Mutational analysis of a nanobody against a Chloroflexota amino acid transporter

An isoleucine in a target loop, offering both a hydrophobic side chain and a backbone open to hydrogen bonding, marked the site occupied by the starting nanobody. Helical segments with further hydrophobic residues lay beside it. The target was an amino acid transporter from Chloroflexota, or possibly one domain of it. All structures and binding effects described here were predicted by computation, and none was measured.

Target sequence: MTFPYTHWKPLALDEAAQLFRDAPFAWGVAGGYAVEQFLGAPIREHDDIDIVVFREDQRKVQGWLSGWQLFAADPPGTLRPWSSSEWLPFGIHDIWGHRAGADAWELQLMLLEADGDEWFSRRDARVRGLRKELLVRYGDLPCIRIDVQLMYKARGNRPKDQIDFQASLPLLTPEARAWLRQALRYEHPAGHPWLAALK

Starting nanobody: QVQLQESGGGLVQPGGSLRLSCAASGFTSSKYVIYWVRQAPEKGLEWVSTIMPDLSLTYYKDSVKGRFTVSRDNAKNTLYLQMNSLKPEDAAQYYCATLLYLQGRRQYRGQGTQVTVSS

This is the structural model for those sequences.
Amino acid sequence: MTFPYTHWKPLALDEAAQLFRDAPFAWGVAGGYAVEQFLGAPIREHDDIDIVVFREDQRKVQGWLSGWQLFAADPPGTLRPWSSSEWLPFGIHDIWGHRAGADAWELQLMLLEADGDEWFSRRDARVRGLRKELLVRYGDLPCIRIDVQLMYKARGNRPKDQIDFQASLPLLTPEARAWLRQALRYEHPAGHPWLAALK
Amino acid sequence: QVQLQESGGGLVQPGGSLRLSCAASGFTSSKYVIYWVRQAPEKGLEWVSTIMPDLSLTYYKDSVKGRFTVSRDNAKNTLYLQMNSLKPEDAAQYYCATLLYLQGRRQYRGQGTQVTVSS
């Protein structure tokens, strides 16, 4: 690895979608682009591209991205090469990648946790749901459903997360509001600023 | 009937200024996300700025930050994009747009106003 963690030339959304289109494993768009797909409007720019895949599929992911150089965030705040022979255990879940010969980071992968037919949050296993219901399609593009994506964004305090929450809030169904409210109560037992708006 | 009407475009020299207006009718613009996008010839739409219903929250594309200012006049139901220190790369058709939350994620956009910067 020869360039800074801030040096990004992310795949365009279309490029990322094409990369994974025929993949033999579940995947979806996450992060800011997932919110943008939910909104149907480009209300801010994005500095990276995030794709989610399940931990159990990591060998298939490695095979699918064989022309890529992949790096695991381990320990947090650092990146180390992720060998195709290595199985990443629970606790390592953030992967950055670039094509061979690229001069910048191009893609981020996040490993999702599952227990049989259910996915669950690594922060609190009481936050869970059916795997079949985690990804929502906008056209042919699978994305993390909005309430789960906002739960992930609630873990930080970045200005772009506030933009995404405030723009999404009027469009949330009562079911999504209730789900997000409960997820935030579990993951943030001392409270969270978004809870007042989710009533 | 929901409508957005952009105006204030024109021809300026590099370093010049323009103020674009976005007149809204058929809805109360202060209650919704309003954003500006632009399109240069043979290019896709490019996000420029967003103003949230909370007037304290405004956001800008990095290349225009410090030069462009978005504002809102609620009494006139009108938004403004003040563009200073214009560069040739700012030349484009400029649109204002909003998400109206009736019937889901319904996007409304005006007809646009042309900004030309002589190089």

Residues were numbered sequentially along each chain, without an antibody numbering scheme. All mutations were in the binder, and each mutant was made from and compared with the running best, initially the starting design.

1. Threonine 50 to tyrosine was combined with arginine 105 to valine. Thr50, in CDR2, had hydrogen-bonded to the backbone of target Ile43. Arg105, in CDR3, had bonded to the backbone of target Phe38 and lain against Phe38, Leu39 and Leu171. The pair was expected to hurt greatly. No reliable binding pose emerged, perhaps because valine could not replace the arginine's bond and tyrosine crowded the target loop.

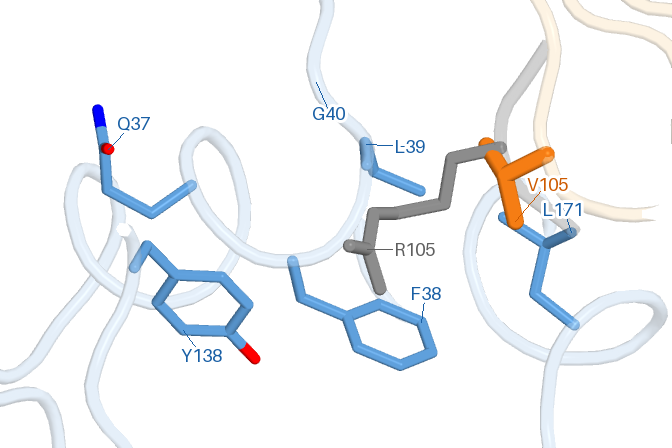
Arginine 105 to valine near target Phe38, Leu39 and Leu171, with the old side chain gray, the new one orange and target residues blue. The close-ups each come from a single predicted structure, whose polar contacts are dashed; some don't hold up in repeat predictions, and the text doesn't count them.

2. Threonine 50 to phenylalanine and arginine 105 to leucine replaced the same hydrogen-bond partners of target Ile43 and Phe38. These were also expected to hurt severely. The nanobody again could not be placed with confidence, suggesting that hydrophobic bulk was a poor substitute for polar contact at one or both positions.

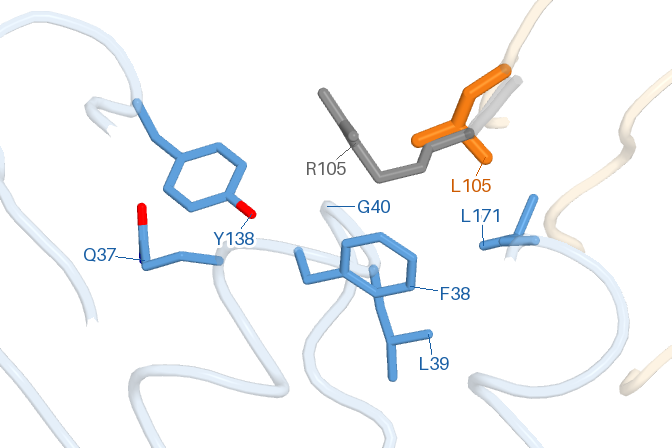
Arginine 105 to leucine near target Phe38, Leu39 and Leu171.

3. This mutant carried tyrosine 35 to valine, methionine 52 to threonine and glycine 104 to tryptophan. Tyr35, in CDR1, had covered target Ala41, Pro42 and Ile43, and Met52, in CDR2, had met the target helix at Ile163, Gln166 and Ala167. Gly104 had lacked a steady partner. The mutations were expected to make little difference and were not kept. In a shifted pose, Val35 retained only target Ile43 and Thr52 only Ile163, while Trp104 reached target Gly40 and Ala41, possibly offsetting the losses.

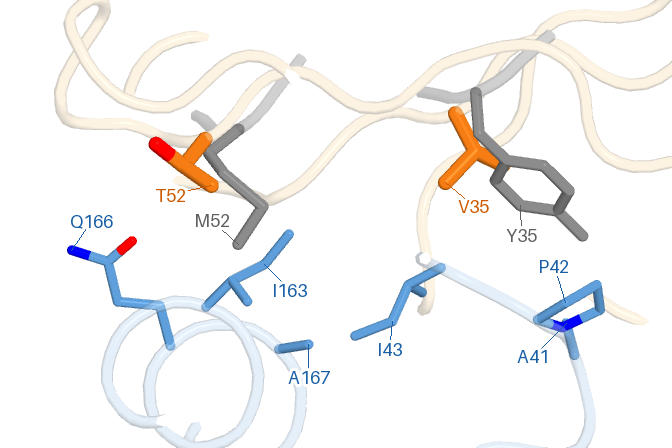
Tyrosine 35 to valine and methionine 52 to threonine, with target Pro42, Ile43, Ile163 and Ala167.

4. Threonine 58 to isoleucine accompanied glutamine 107 to histidine. Thr58, in CDR2, had made no lasting contact, and Gln107, in CDR3, had only grazed target Gly40 and Ala41. The mutations were expected to help, and both entered the running best. His107 hydrogen-bonded to the backbone of target Leu39, a plausible source of the gain in this pose, although Ile58, still without a partner, could have acted indirectly.

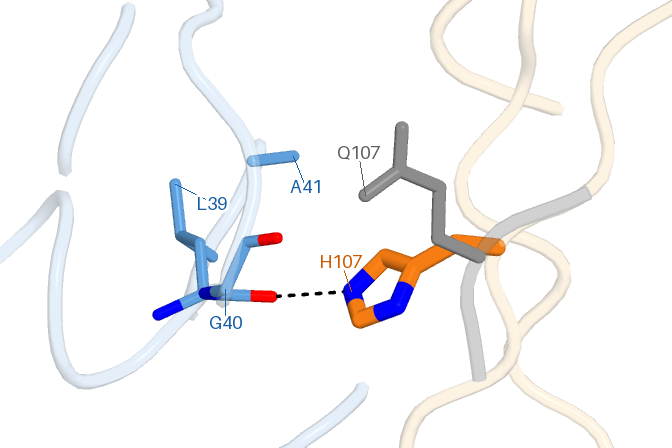
Glutamine 107 to histidine beside target Leu39, Gly40 and Ala41.

5. Methionine 52 to leucine, arginine 105 to glycine and histidine 107 to isoleucine came together. Met52 had touched target Ile163 and Gln166, while Arg105 and His107 had bonded to the target backbone at Phe38 and Leu39, respectively. The set was expected to hurt greatly. It gave no dependable pose, plausibly because neither new CDR3 residue could form a side-chain hydrogen bond.

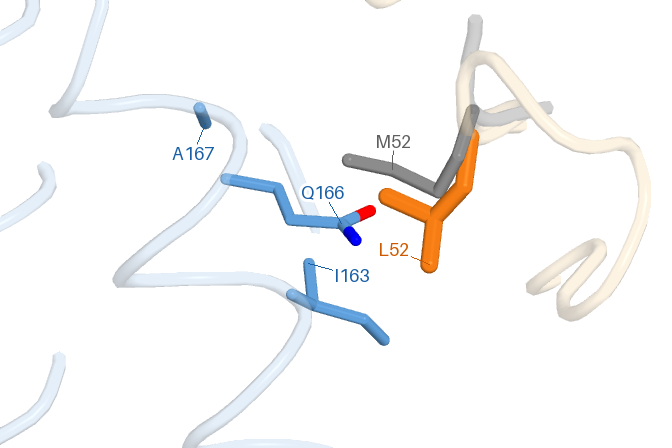
Methionine 52 to leucine beside target Ile163, Gln166 and Ala167.

6. Tyrosine 59 to asparagine was paired with tyrosine 101 to aspartate. Tyr59, in CDR2, had rested on target Ile163. Tyr101, in CDR3, had bonded to the backbone of target Ala167 and covered Pro170 and Leu171. The pair was expected to help and was carried forward. Asn59 hydrogen-bonded to the backbone of target Ile43, whereas Asp101 found no steady partner. A short amide suited to the loop backbone may have outweighed the lost aromatic packing.

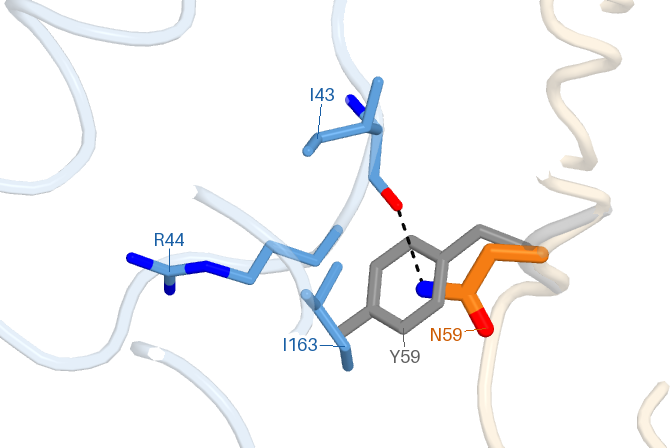
Tyrosine 59 to asparagine with target Ile43, Arg44 and Ile163.

7. Leucine 99 to isoleucine and arginine 105 to glycine both altered CDR3. In the running best, Leu99 had touched target Gly40, and Arg105 had bonded to the backbone of target Gln37 and leaned on Tyr138. The mutations were expected to hurt. Ile99 still met target Gly40 but Gly105 held no contact, making loss of the arginine the likelier cause.

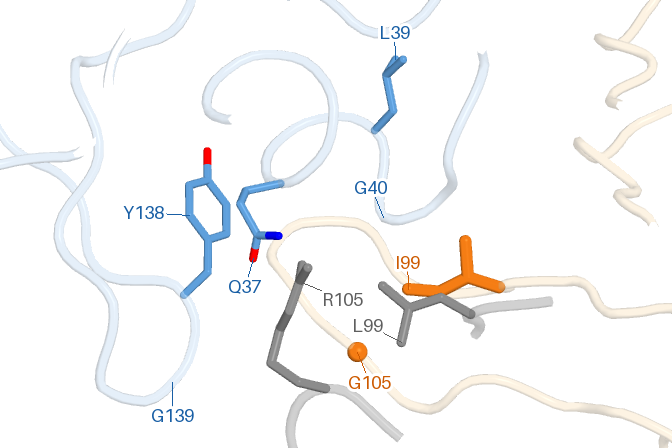
Leucine 99 to isoleucine and arginine 105 to glycine, with target Gln37, Gly40 and Tyr138.

8. Threonine 50 to methionine was made with asparagine 59 to tryptophan. Thr50 had bonded to the backbone of target Pro42 and touched Ile43, whose backbone bonded to binder Asn59. This combination was expected to hurt severely. No trustworthy pose was found, and the larger side chains probably could not reproduce those close polar contacts.

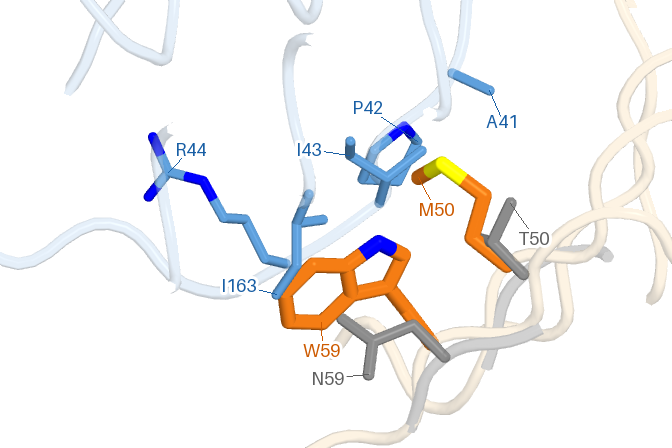
Threonine 50 to methionine and asparagine 59 to tryptophan near target Pro42, Ile43 and Arg44.

9. Threonine 50 to isoleucine, methionine 52 to leucine and leucine 99 to serine replaced residues that had contacted target Pro42 and Ile43, Ala167, and Gly40, respectively. Together they were expected to hurt greatly. Each new residue kept its packing partner, but the bond from position 50 to target Pro42 disappeared. The missing hydroxyl may have mattered, although binder Trp47 gained a bond to that same backbone and the other mutations could have contributed.

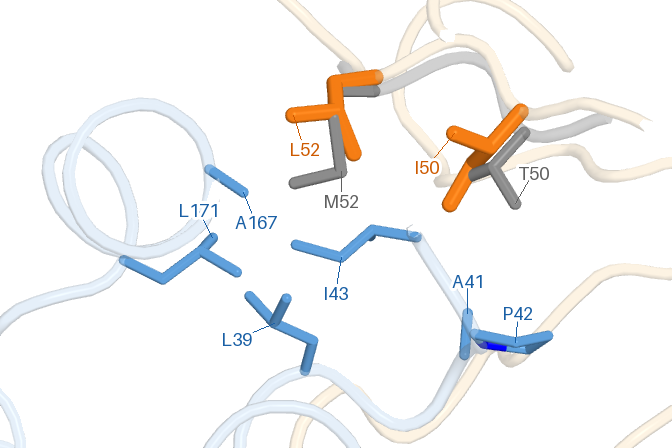
Threonine 50 to isoleucine and methionine 52 to leucine, with target Pro42, Ile43 and Ala167.

10. This mutant combined methionine 52 to tryptophan, leucine 99 to phenylalanine and arginine 105 to asparagine. Met52 had met target Ala167, Leu99 target Gly40, and Arg105 target Gln37 and Tyr138. The mutations were expected to hurt severely. The complex could not be modelled reliably, possibly because the rings crowded the interface or asparagine lacked arginine's reach.

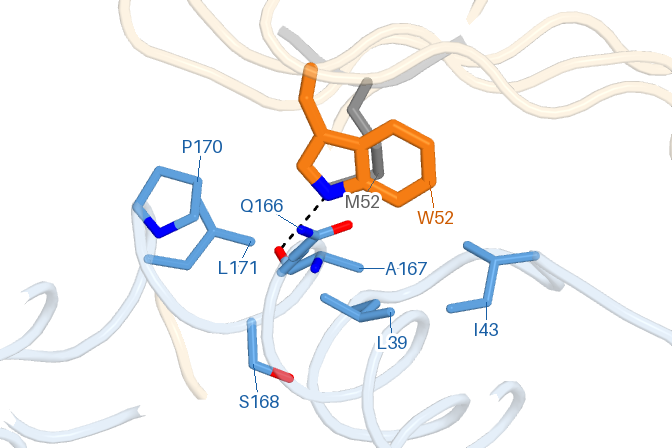
Methionine 52 to tryptophan near target Leu39, Ala167 and Leu171.

11. Tyrosine 32 to leucine, in CDR1, joined aspartate 101 to arginine and histidine 107 to glutamine. Tyr32 and Asp101 had lacked steady contacts, and His107 by then only brushed target Gly40. The set was expected to help and became the running best. In a shifted pose, Arg101 hydrogen-bonded to the backbones of target Gln37 and Phe38, lay against Gly40 and Tyr138, and bonded through its own backbone to that of Gly139. Binder Met52, Ser56 and Leu57 gained contacts with target Leu39, Pro170 and Ile43, respectively. Since Leu32 and Gln107 had no steady partners, the likeliest contributor was arginine, a long hydrogen-bond donor suited to carbonyls at a helix end.

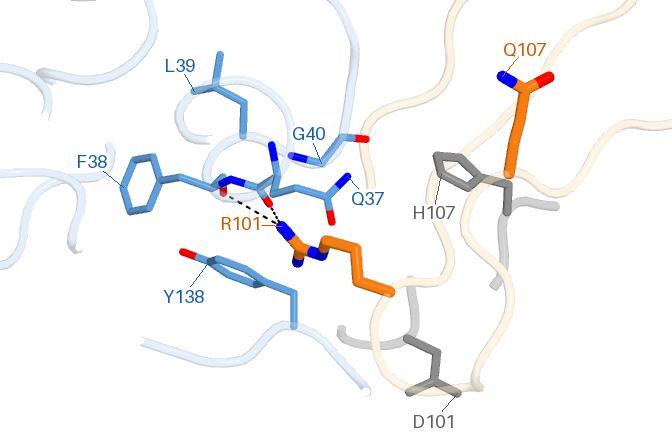
Aspartate 101 to arginine and histidine 107 to glutamine, with target Gln37, Phe38, Gly40 and Tyr138.

12. Leucine 99 to glutamate was paired with arginine 106 to glutamine. Leu99 had nestled against target Glu36, Gly40 and Ala41, while Arg106 had made no stable contact. The pair was expected to hurt greatly. Glu99 kept only target Gly40, and binder Met52, Ser56 and Arg101 lost some packing, despite gains elsewhere. A carboxylate probably suited this spot poorly, especially near the acidic target Glu36.

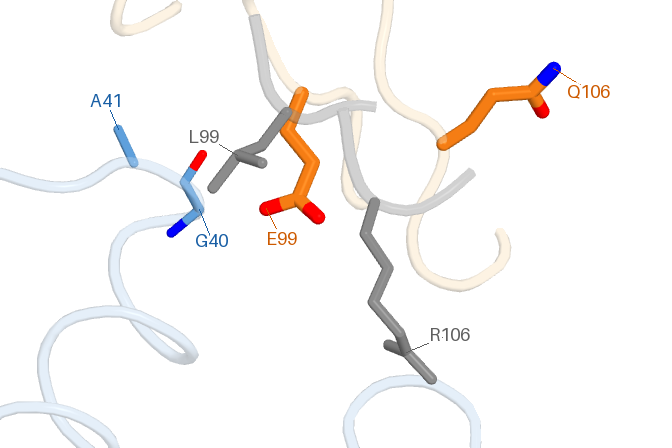
Leucine 99 to glutamate and arginine 106 to glutamine, with target Gly40 and Ala41.

13. Asparagine 59 to proline accompanied arginine 106 to leucine. Of the old residues, only Asn59 had engaged the target, bonding to the Ile43 backbone. These mutations were expected to hurt severely. The nanobody adopted a different pose, with Pro59 against target Ile163 and Leu106 unengaged. Proline could not supply the amide's bond and may also have distorted CDR2.

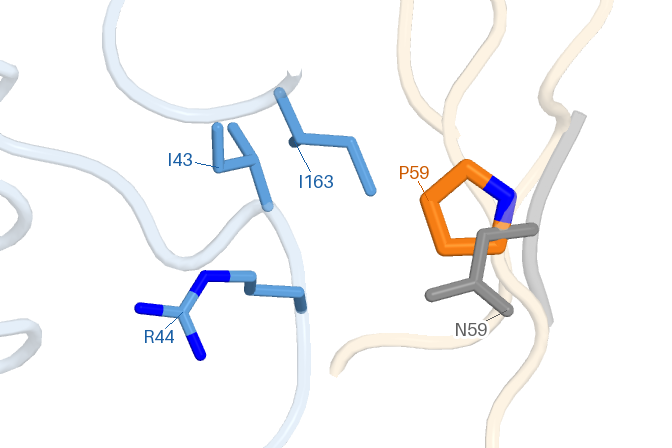
Asparagine 59 to proline with target Ile43, Arg44 and Ile163.

14. Tyrosine 35 to histidine was combined with leucine 57 to proline. Tyr35 had covered target Ala41 and Pro42, and Leu57, in CDR2, had bridged target Ile43, Ile163 and Ala167. The combination was expected to hurt greatly. As the pose shifted, His35 moved onto target Ile43 and Pro57 lost contact, so the missing hydrophobic bridge between loop and helix was a likely cause.

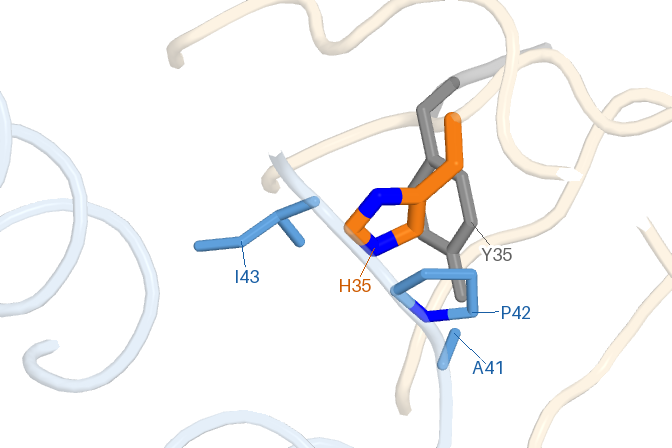
Tyrosine 35 to histidine beside target Ala41, Pro42 and Ile43.

15. Tyrosine 35 to tryptophan came with leucine 99 to tyrosine. Tyr35 had lain on target Ala41 and Pro42, and Leu99 on target Glu36, Gly40 and Ala41. The pair was expected to hurt. Trp35 kept the same partners, but Tyr99 met target Leu39 and Gly40 in a shifted pose, and binder Arg101 no longer touched Gly40. The added bulk may have displaced CDR3.

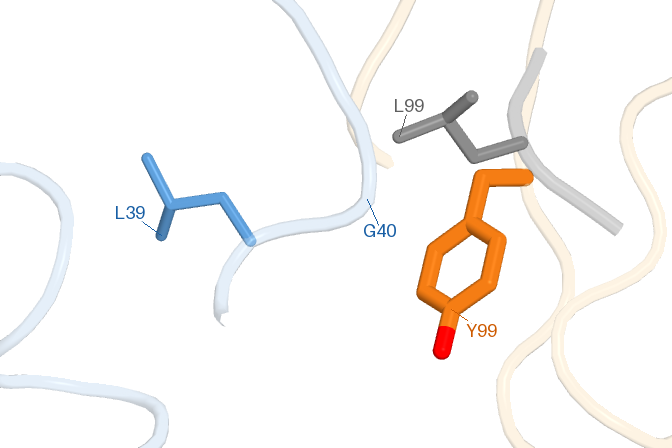
Leucine 99 to tyrosine beside target Leu39 and Gly40.

The best design overall was mutant 11, which had a confidently modelled interface and was predicted to bind far better than the start. It carried Leu32, Ile58, Asn59 and Arg101, with position 107 restored to glutamine.

Final nanobody: QVQLQESGGGLVQPGGSLRLSCAASGFTSSKLVIYWVRQAPEKGLEWVSTIMPDLSLINYKDSVKGRFTVSRDNAKNTLYLQMNSLKPEDAAQYYCATLLRLQGRRQYRGQGTQVTVSS

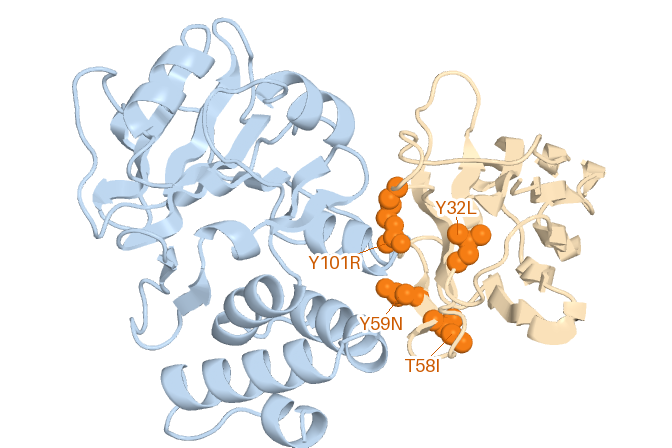
The final complex, with the target pale blue, the binder pale orange and side chains that differ from the start as orange spheres.

The predictions favored hydrogen bonds to the target backbone, surrounded by moderately sized hydrophobic residues. Small polar side chains at binder positions 50 and 59, threonine and asparagine, suited target Pro42 and Ile43. A CDR3 arginine suited the helix end at target Gln37 and Phe38, a role held first by position 105 and finally by 101. Leucine was favored at binder position 99, against target Gly40 and Ala41, and at 57, between target Ile43 and Ile163. Binder Tyr35 and Met52 added packing, though smaller residues were tolerated there in one combination. Framework Trp47 lay along the target loop and Lys61 formed a salt bridge with target Glu45, but neither was varied.

The predictions disfavored larger side chains at binder position 50, proline at 57 or 59, acidic, small polar or aromatic replacements for Leu99, and removal of the arginine engaging the helix end. Because every mutant carried several mutations, these preferences for individual positions remained inferences.